# Designing a nanobody against a HicB family antitoxin

The target is a HicB family antitoxin of a type II toxin-antitoxin system, from a Dehalococcoidia bacterium.

Target sequence: MKAYKLQFVMYDPSESTEPDKYMAEIPALPGCRVWGDSPEETMDILQDVAAGIIETHVERGYELPDEVKDALIASEKSNELVVAV

Starting nanobody, numbered sequentially along the chain: DVQLVESGGGLVQAGGSLRVSCAASGRTGSIHAMGWFRQAPGKEREFVAAILLRSGRTYYADSVKGRFTISRDSAKNTVYLQMNSLKPEDTAVYYCAAEEDLYDFYYYSREEYDYWGQGTQVTVSS

Co-folded model of the target and the binder:
């Protein structure tokens, strides 16, 4: 099992590009930006979207950004929860 | 390309239940999210429900939360919308939508979805 430890940024609705929505992004993954109705929901979406983007890169043979490759957790026995803060 | 075909629409009494289905075909392996939208006469197409196919996480418009359930089959090629406790204001054409691209993802925006079905009419009589 592969896991990545990535930095994220969460924006309150006052700083979001969508009115009344939280916004979150992973700067190391250009275009990985999501919106939701609460911080908890927005983090759930971000995690799924980031995983999907990474999986698509791997499946299609696209090179991941260096920061993402460097974020790979090397352990093959990963029962760890990846938490981005 | 991806084709979406809705089925299961019809006429139902208020308080009743109906299940609509959306079958995806073609290059479905690239689909990351699917959803349902609806459009009543004279209104804009509005978000109803979405499911992220990787995780199975679901999201609902406030107007249907607790009454509607989106789900998927084990192959992730078909999604369903179970509509319970139907009201006349649920009358609309229901459209299935699918999204290939997760960049700048905004699950309840119709502009986010790349593929659309032709719609299935749901009519709720009083």
């Amino acid at each position: 099992m592969k896991a990545y430890k990535l930095q994220f940024v969460m924006y309150d609705p006052s700083e979001s590009t969508e009115p009344d929505k939280y916004m979150a992004e992973i700067p190391a993954l250009p275009g990985c930006r999501v919106w939701g109705d609460s911080p908890e929901e927005t983090m759930d979406i971000l995690q799924d979207v980031a995983a999907g983007i990474i999986e698509t890169h791997v499946e299609r043979g696209y090179e991941l950004p260096d920061e993402v490759k460097d974020a790979l957790i090397a352990s093959e026995k990963s029962n760890e929860l990846v938490v981005a803060v | 390309d991806v084709q979406l075909v809705e089925s299961g629409g019809g006429l139902v009494q208020a308080g009743g239940s109906l299940r609509v289905s959306c079958a995806a075909s073609g290059r479905t392996g690239s689909i990351h999210a699917m959803g349902w939208f609806r459009q009543a006469p004279g209104k804009e197409r509005e978000f109803v429900a979405a499911i992220l196919l990787r995780s199975g996480r679901t999201y609902y418009a406030d107007s249907v939360k607790g009454r509607f359930t989106i789900s998927r089959d084990s192959a992730k090629n078909t999604v369903y919308l179970q509509m319970n406790s139907l009201k006349p204001e649920d009358t609309a054409v229901y459209y299935c939508a699918a999204e290939e691209d997760l960049y700048d993802f905004y699950y309840y925006s119709r502009e986010e979805y790349d593929y659309w079905g032709q719609g299935t009419q749901v009519t709720v009589s009083s």

Every structure and effect described here comes from computational prediction, with nothing measured in a lab.

## CDR2 and CDR3 at the helix and strand

What does L52F+D104K do to the starting nanobody? In CDR2, L52 packs against D48 of the target's helix. In CDR3, D104 forms a salt bridge with the target's R33, a backbone hydrogen bond with G31 and a contact with W35.

Predicted affinity rises, and this becomes the working design. F52 reaches the target's V49 as well as D48, while K104 keeps only the W35 contact. The binder's Y103 and F105 gain backbone hydrogen bonds to the target's strand. The larger ring may cover the helix better, but this pair cannot show which mutation helps.

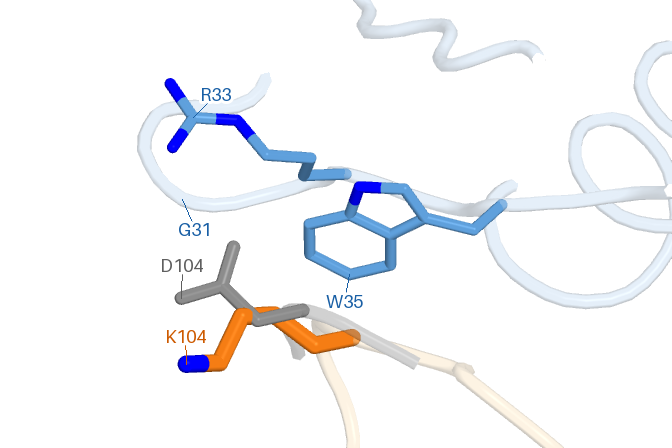
D104K beside the target's G31, R33 and W35, with the old side chain gray, the new one orange and target residues blue. The close-ups each come from a single predicted structure, whose polar contacts are dashed; a bond that most other predictions lack is treated as absent in the text.

How does Y103F fare? This CDR3 tyrosine rests against the target's G31, C32 and I53, and its backbone bonds to R33.

The design comes out behind in the prediction and is dropped. F103 touches the target's I53 and H57 but leaves G31, C32 and R33, and the binder's F105 loses its backbone bond to W35. Removing the hydroxyl seems to shift the ring toward the helix, loosening the pairing with the strand.

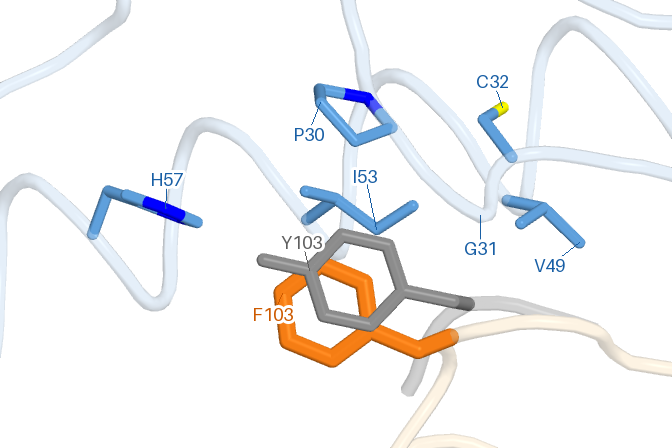
Y103F among the target's G31, C32, I53 and H57.

What follows from Y107G? Also in CDR3, Y107 packs against E41 and I45 of the target's helix and hydrogen-bonds to E41.

Predicted affinity falls sharply, so Y107 stays. The variant cannot be placed on the target with any confidence. Glycine removes both ring and hydroxyl and makes the loop more flexible, which probably costs it an anchor.

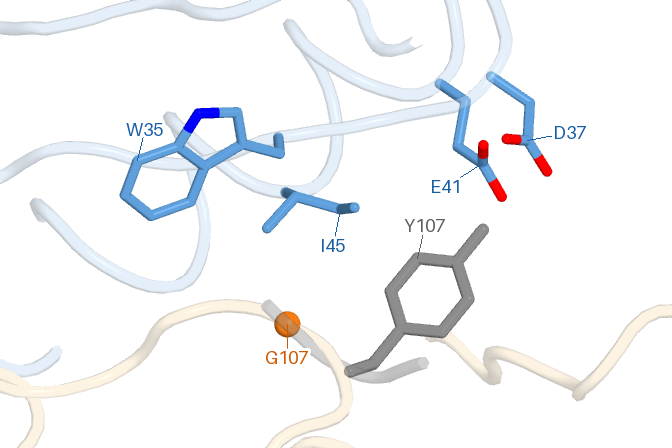
Y107G near the target's W35, E41 and I45.

What about K104N, given that the lysine touches only the target's W35?

Asparagine outperforms lysine in silico and joins the working design. N104 keeps the W35 contact, hydrogen-bonds to the target's R33 and restores the backbone bond to G31. A short side chain that accepts hydrogen bonds likely suits a neighboring arginine better than a second positive charge does.

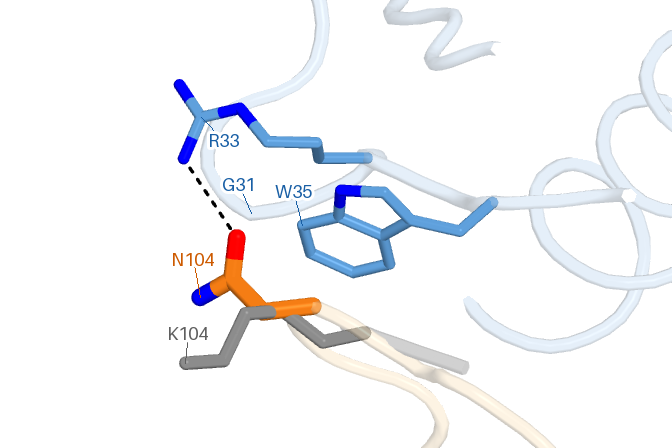
K104N beside the target's G31, R33 and W35.

Where does Y103D lead? The binder's Y103 now lies against the target's G31 and I53.

It underperforms in silico and is set aside. D103 holds G31 but misses I53. The binder's D101 also loses a salt bridge to the target's R60, and F105 comes away from V49. These losses around the position may matter as much as the missing ring.

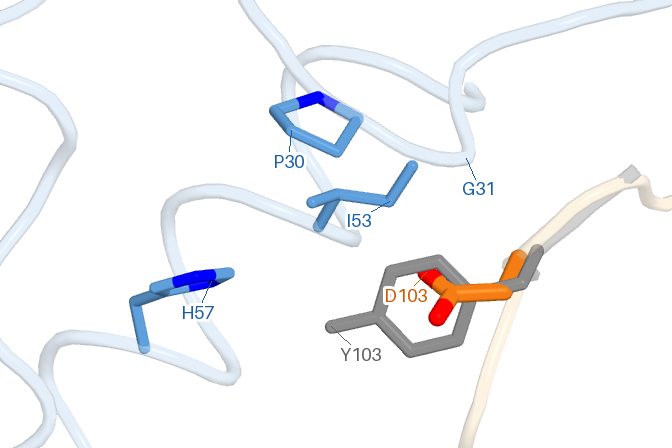
Y103D with the target's P30, G31, I53 and H57.

## The flanks of CDR3

Does R110L change anything? R110, late in CDR3, has no lasting contact with the target.

Predicted affinity holds level, and the arginine is retained. Leucine makes no steady contact either, so the interface probably senses little of the swap.

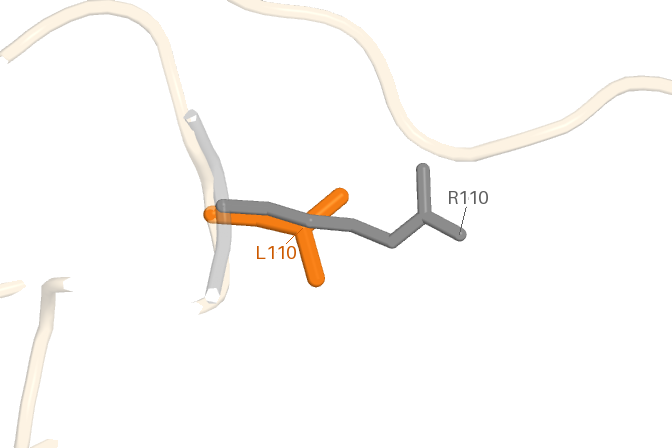
R110L, with no target residue near enough to draw.

And E99V? At the start of CDR3, E99 also has no lasting contact with the target.

This design comes out ahead in the prediction, and V99 is carried forward. The valine stays off the target too, but the binder's L102 gains packing against G52 and I53, and its H32 hydrogen-bonds to T56. A few polar contacts are lost, including the bridge from the binder's D101 to R60. The benefit is presumably indirect, perhaps a change in how the loop sits.

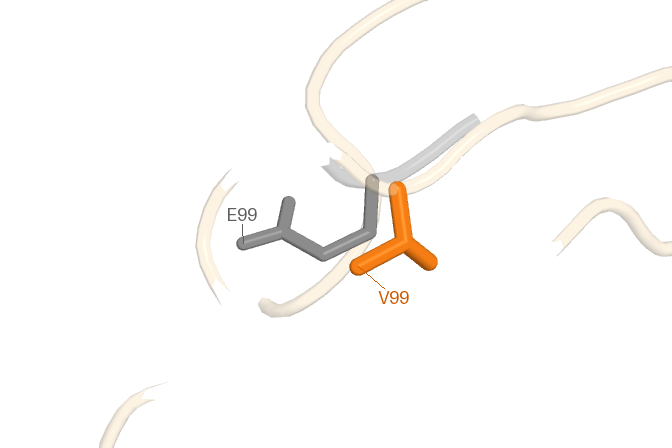
E99V, with no target residue within drawing range.

## Along the helix and the neighboring strand

What happens with F52L, which restores the original CDR2 residue? F52 currently covers the target's D48 and V49.

The design lands far behind in the prediction, so phenylalanine stays. L52 touches only D48, and the binder's H32 loses its packing against G52. New contacts from the binder's R54 and F105 do not compensate. This isolates position 52 and suggests that L52F drove the gain from L52F+D104K, probably by covering the helix's nonpolar surface.

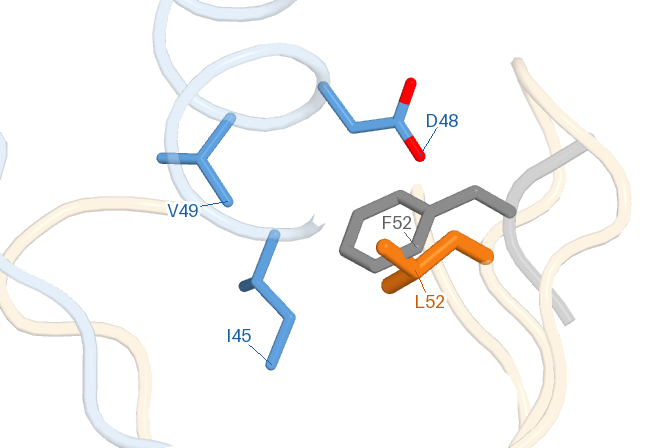
F52L facing the target's I45, D48 and V49.

How does G29S compare? G29, in CDR1, makes no steady contact with the target.

Predicted affinity is essentially unchanged, and the mutation is not kept. S29 only grazes the target's E59, apparently too lightly to matter.

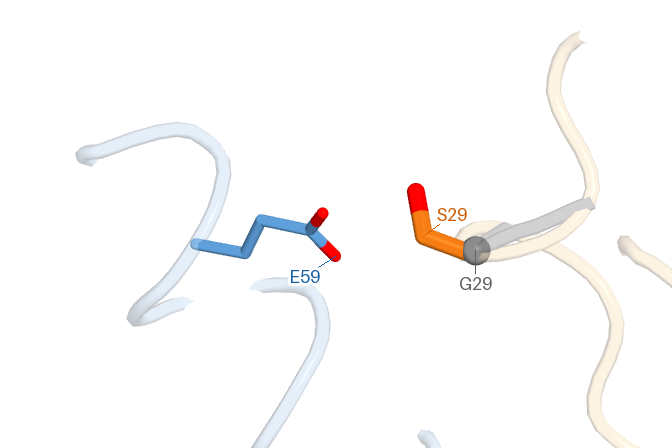
G29S near the target's E59.

What does Y103D do now that V99 is present? The binder's Y103 still packs against the target's G31 and I53.

This time the two designs are about even in silico, and tyrosine remains. D103 again touches only G31, but no other contacts are lost. The earlier penalty may therefore have depended on the surrounding loop, and the ring's contact with I53 looks dispensable in this setting.

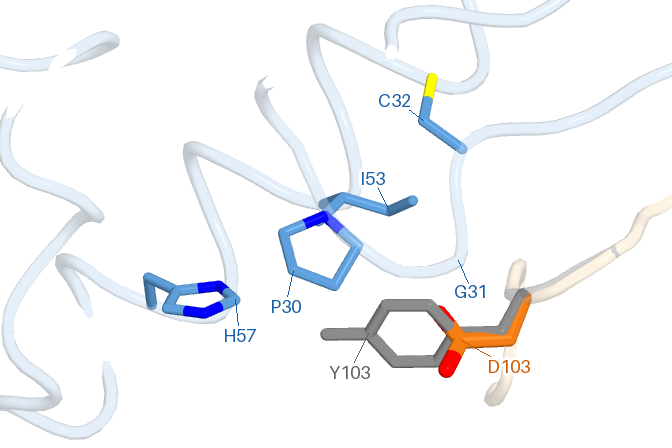
Y103D among the target's G31, C32, I53 and H57.

What is the effect of F52Y+F105Q? F52 packs against the target's D48 and V49. F105, in CDR3, also touches V49 and makes a backbone bond to R33.

Predicted affinity falls steeply, and both mutations are discarded. Y52 loses V49, and the binder's H32 loses G52 and T56. Q105 still touches the target's V49 and forms backbone bonds to both R33 and W35. Polar groups around the nonpolar V49 are a plausible cause, although the blame cannot be divided between the mutations.

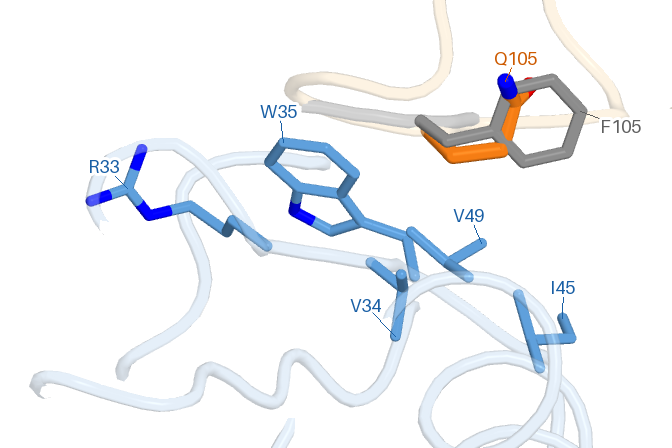
F105Q with the target's R33, W35, I45 and V49.

Does S30G make a difference? This CDR1 serine just brushes the target's R60.

The prediction shows no real change, so S30 stays. Glycine has no steady contact, and the binder's R27 no longer sits close to the like-charged R60. Neither shift appears to count for much at this edge of the interface.

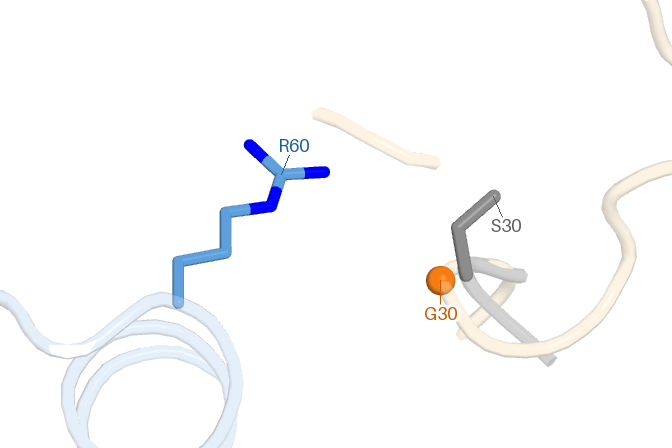
S30G near the target's R60.

How does R57N+F105W turn out? R57, in CDR2, forms salt bridges with the target's D44 and D48, packs against D44 and hydrogen-bonds to Q47. F105 touches the target's V49 and bonds to the R33 backbone.

The pair underperforms in silico and is not adopted. W105 keeps the phenylalanine's contacts and adds I45, whereas N57 manages only a hydrogen bond to D48. The lost salt bridges are the likelier cause, though tryptophan is not tested alone.

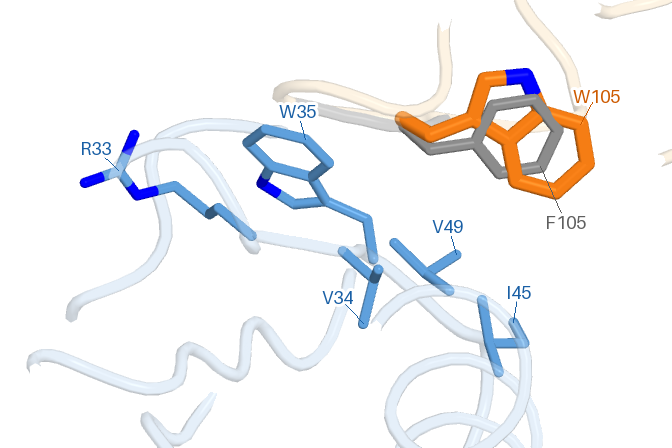
F105W beside the target's R33, W35, I45 and V49.

What comes of F52K+S55Y? Both sit in CDR2, where F52 covers the target's D48 and V49 and S55 hydrogen-bonds to D48.

The design comes out far behind in the prediction, with no reliable placement on the target, and is dropped. Lysine would bring a charge toward nonpolar surface, and tyrosine would put a bulky ring where a small hydroxyl fits. Either could disrupt the interface.

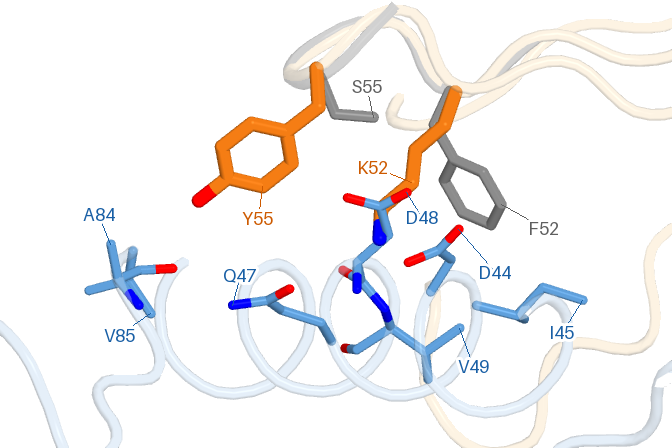
F52K+S55Y laid onto the working design's pose, near the target's D44, I45, D48 and V49.

What about R57A+L102I? R57 pairs with the target's D44 and D48 and bonds to Q47, while L102 in CDR3 packs against V49, G52 and I53 on the same helix.

Predicted affinity falls, leaving the working design as it was. A57 scarcely reaches D48, and I102 keeps V49 and I53 but loses G52. Losing the arginine's charge is again a likely cost. Isoleucine's different branching may also fit the helix less well, but the effects cannot be separated.

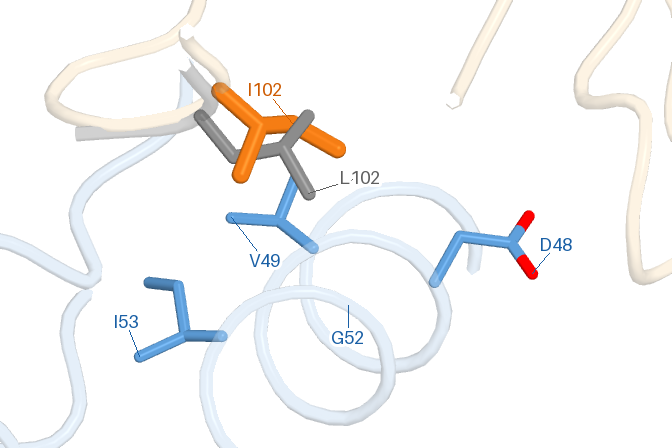
L102I against the target's D48, V49, G52 and I53.

## Polar contacts and the surface around W35

How does N104D, a return to the starting residue, perform? N104 hydrogen-bonds to the target's R33, makes a backbone bond to G31 and packs against W35.

The two tie, more or less, in silico, and asparagine is kept. D104 makes the same contacts, with a salt bridge to R33 replacing the hydrogen bond. A short partner for the arginine seems sufficient, whether neutral or negative.

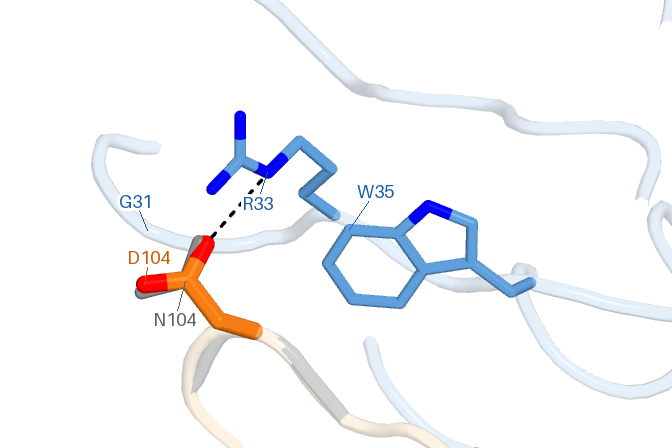
N104D beside the target's G31, R33 and W35.

What does S55L do? The serine's hydroxyl is hydrogen-bonded to the target's D48.

Leucine comes out behind in the prediction and is not carried forward. It makes only glancing contact with D48 and has no hydroxyl to offer. This carboxylate appears to prefer a small hydrogen-bond donor at position 55.

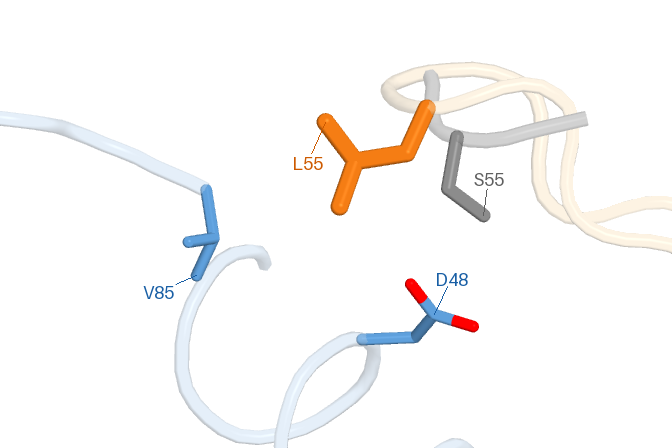
S55L near the target's D48 and V85.

What is the result of Y106S? This CDR3 tyrosine packs against the target's W35 and its loop residues E18 and K21.

Predicted affinity rises, and S106 enters the working design. The serine hardly touches W35, but the binder's Y108 now packs against both K21 and W35, while Y107 gives up its packing against E41. Removing one ring may let another settle onto this surface, so a residue with several contacts is not necessarily the best occupant.

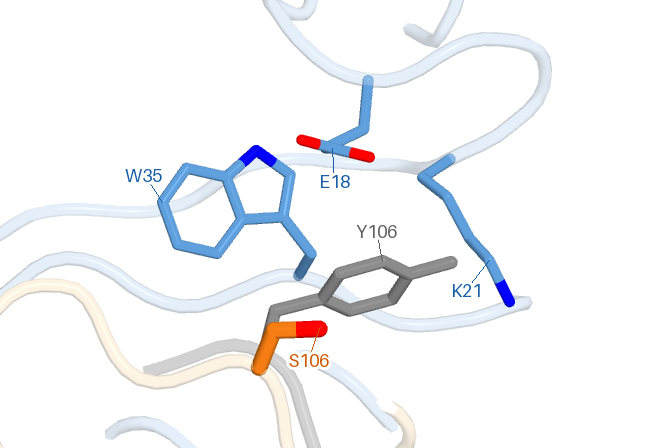
Y106S with the target's E18, K21 and W35.

How does R57Q+N104K fare? R57 packs against the target's D44 and D48, forms salt bridges with both and bonds to the D44 backbone. N104 bonds to the target's R33 and G31 and touches W35.

The combination underperforms in silico and is set aside. Q57 is left with a hydrogen bond to D44. K104 keeps G31 and W35 but places its positive charge near R33, and the binder's L102 and Y103 both lose the target's I53. Each mutation worsens a charge match, so both may contribute.

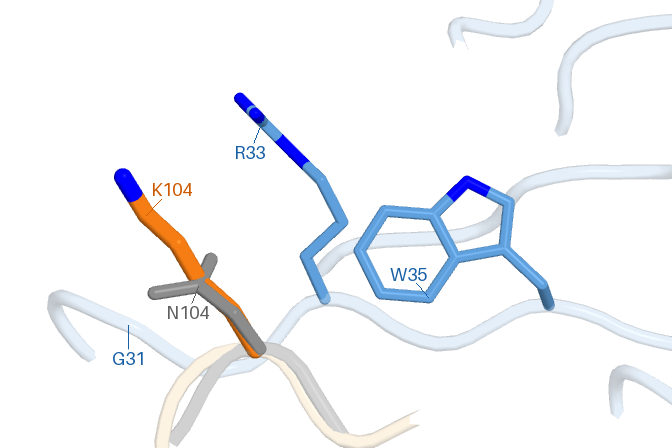
N104K beside the target's G31, R33 and W35.

## The interface as a whole

The best design carries L52F+E99V+D104N+Y106S. Its predicted affinity is far above that of the starting nanobody, and its interface is modelled with confidence.

Final sequence: DVQLVESGGGLVQAGGSLRVSCAASGRTGSIHAMGWFRQAPGKEREFVAAIFLRSGRTYYADSVKGRFTISRDSAKNTVYLQMNSLKPEDTAVYYCAAVEDLYNFSYYSREEYDYWGQGTQVTVSS

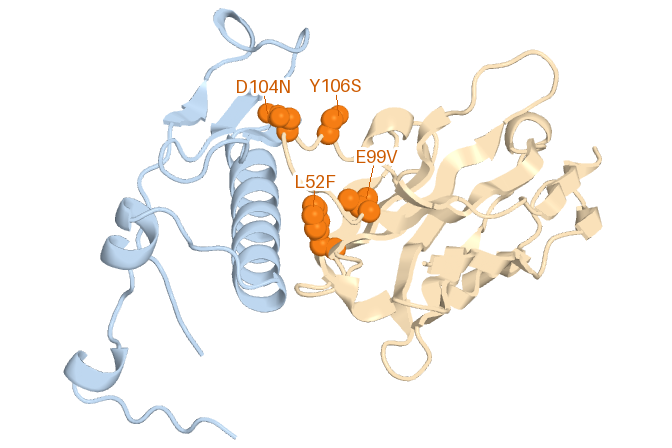
The final complex, with the target pale blue, the binder pale orange and side chains that differ from the start shown as orange spheres.

The predictions favor nonpolar cover for the target's helix, edged by polar partners for its acidic residues. The clearest preferences are phenylalanine at binder position 52, over the target's I45, D48 and V49, and tyrosine at 107, against E41 and I45. A small hydroxyl at 55 suits the target's D48, and arginine at 57 pairs with D44 and D48. The binder's L102 and F105 complete the nonpolar cover. The case for R57, L102 and F105 is less direct, since each is changed only alongside another mutation.

At the target's strand, the predictions favor backbone pairing with CDR3, asparagine or aspartate at binder position 104 beside R33, and a small residue at 106 that leaves W35 to the binder's Y108. Tyrosine is the safest choice at 103, although aspartate matches it in one setting. Valine is preferred to glutamate at 99 despite making no steady contact, while the swaps at 29, 30 and 110 matter little.

The changes to avoid, by these predictions, are shrinking binder residue 52, stripping the side chain from 107, putting a bulky nonpolar residue at 55 and placing lysine beside the target's R33. Removing the charge at 57 or bringing polar groups against the target's V49 also looks costly.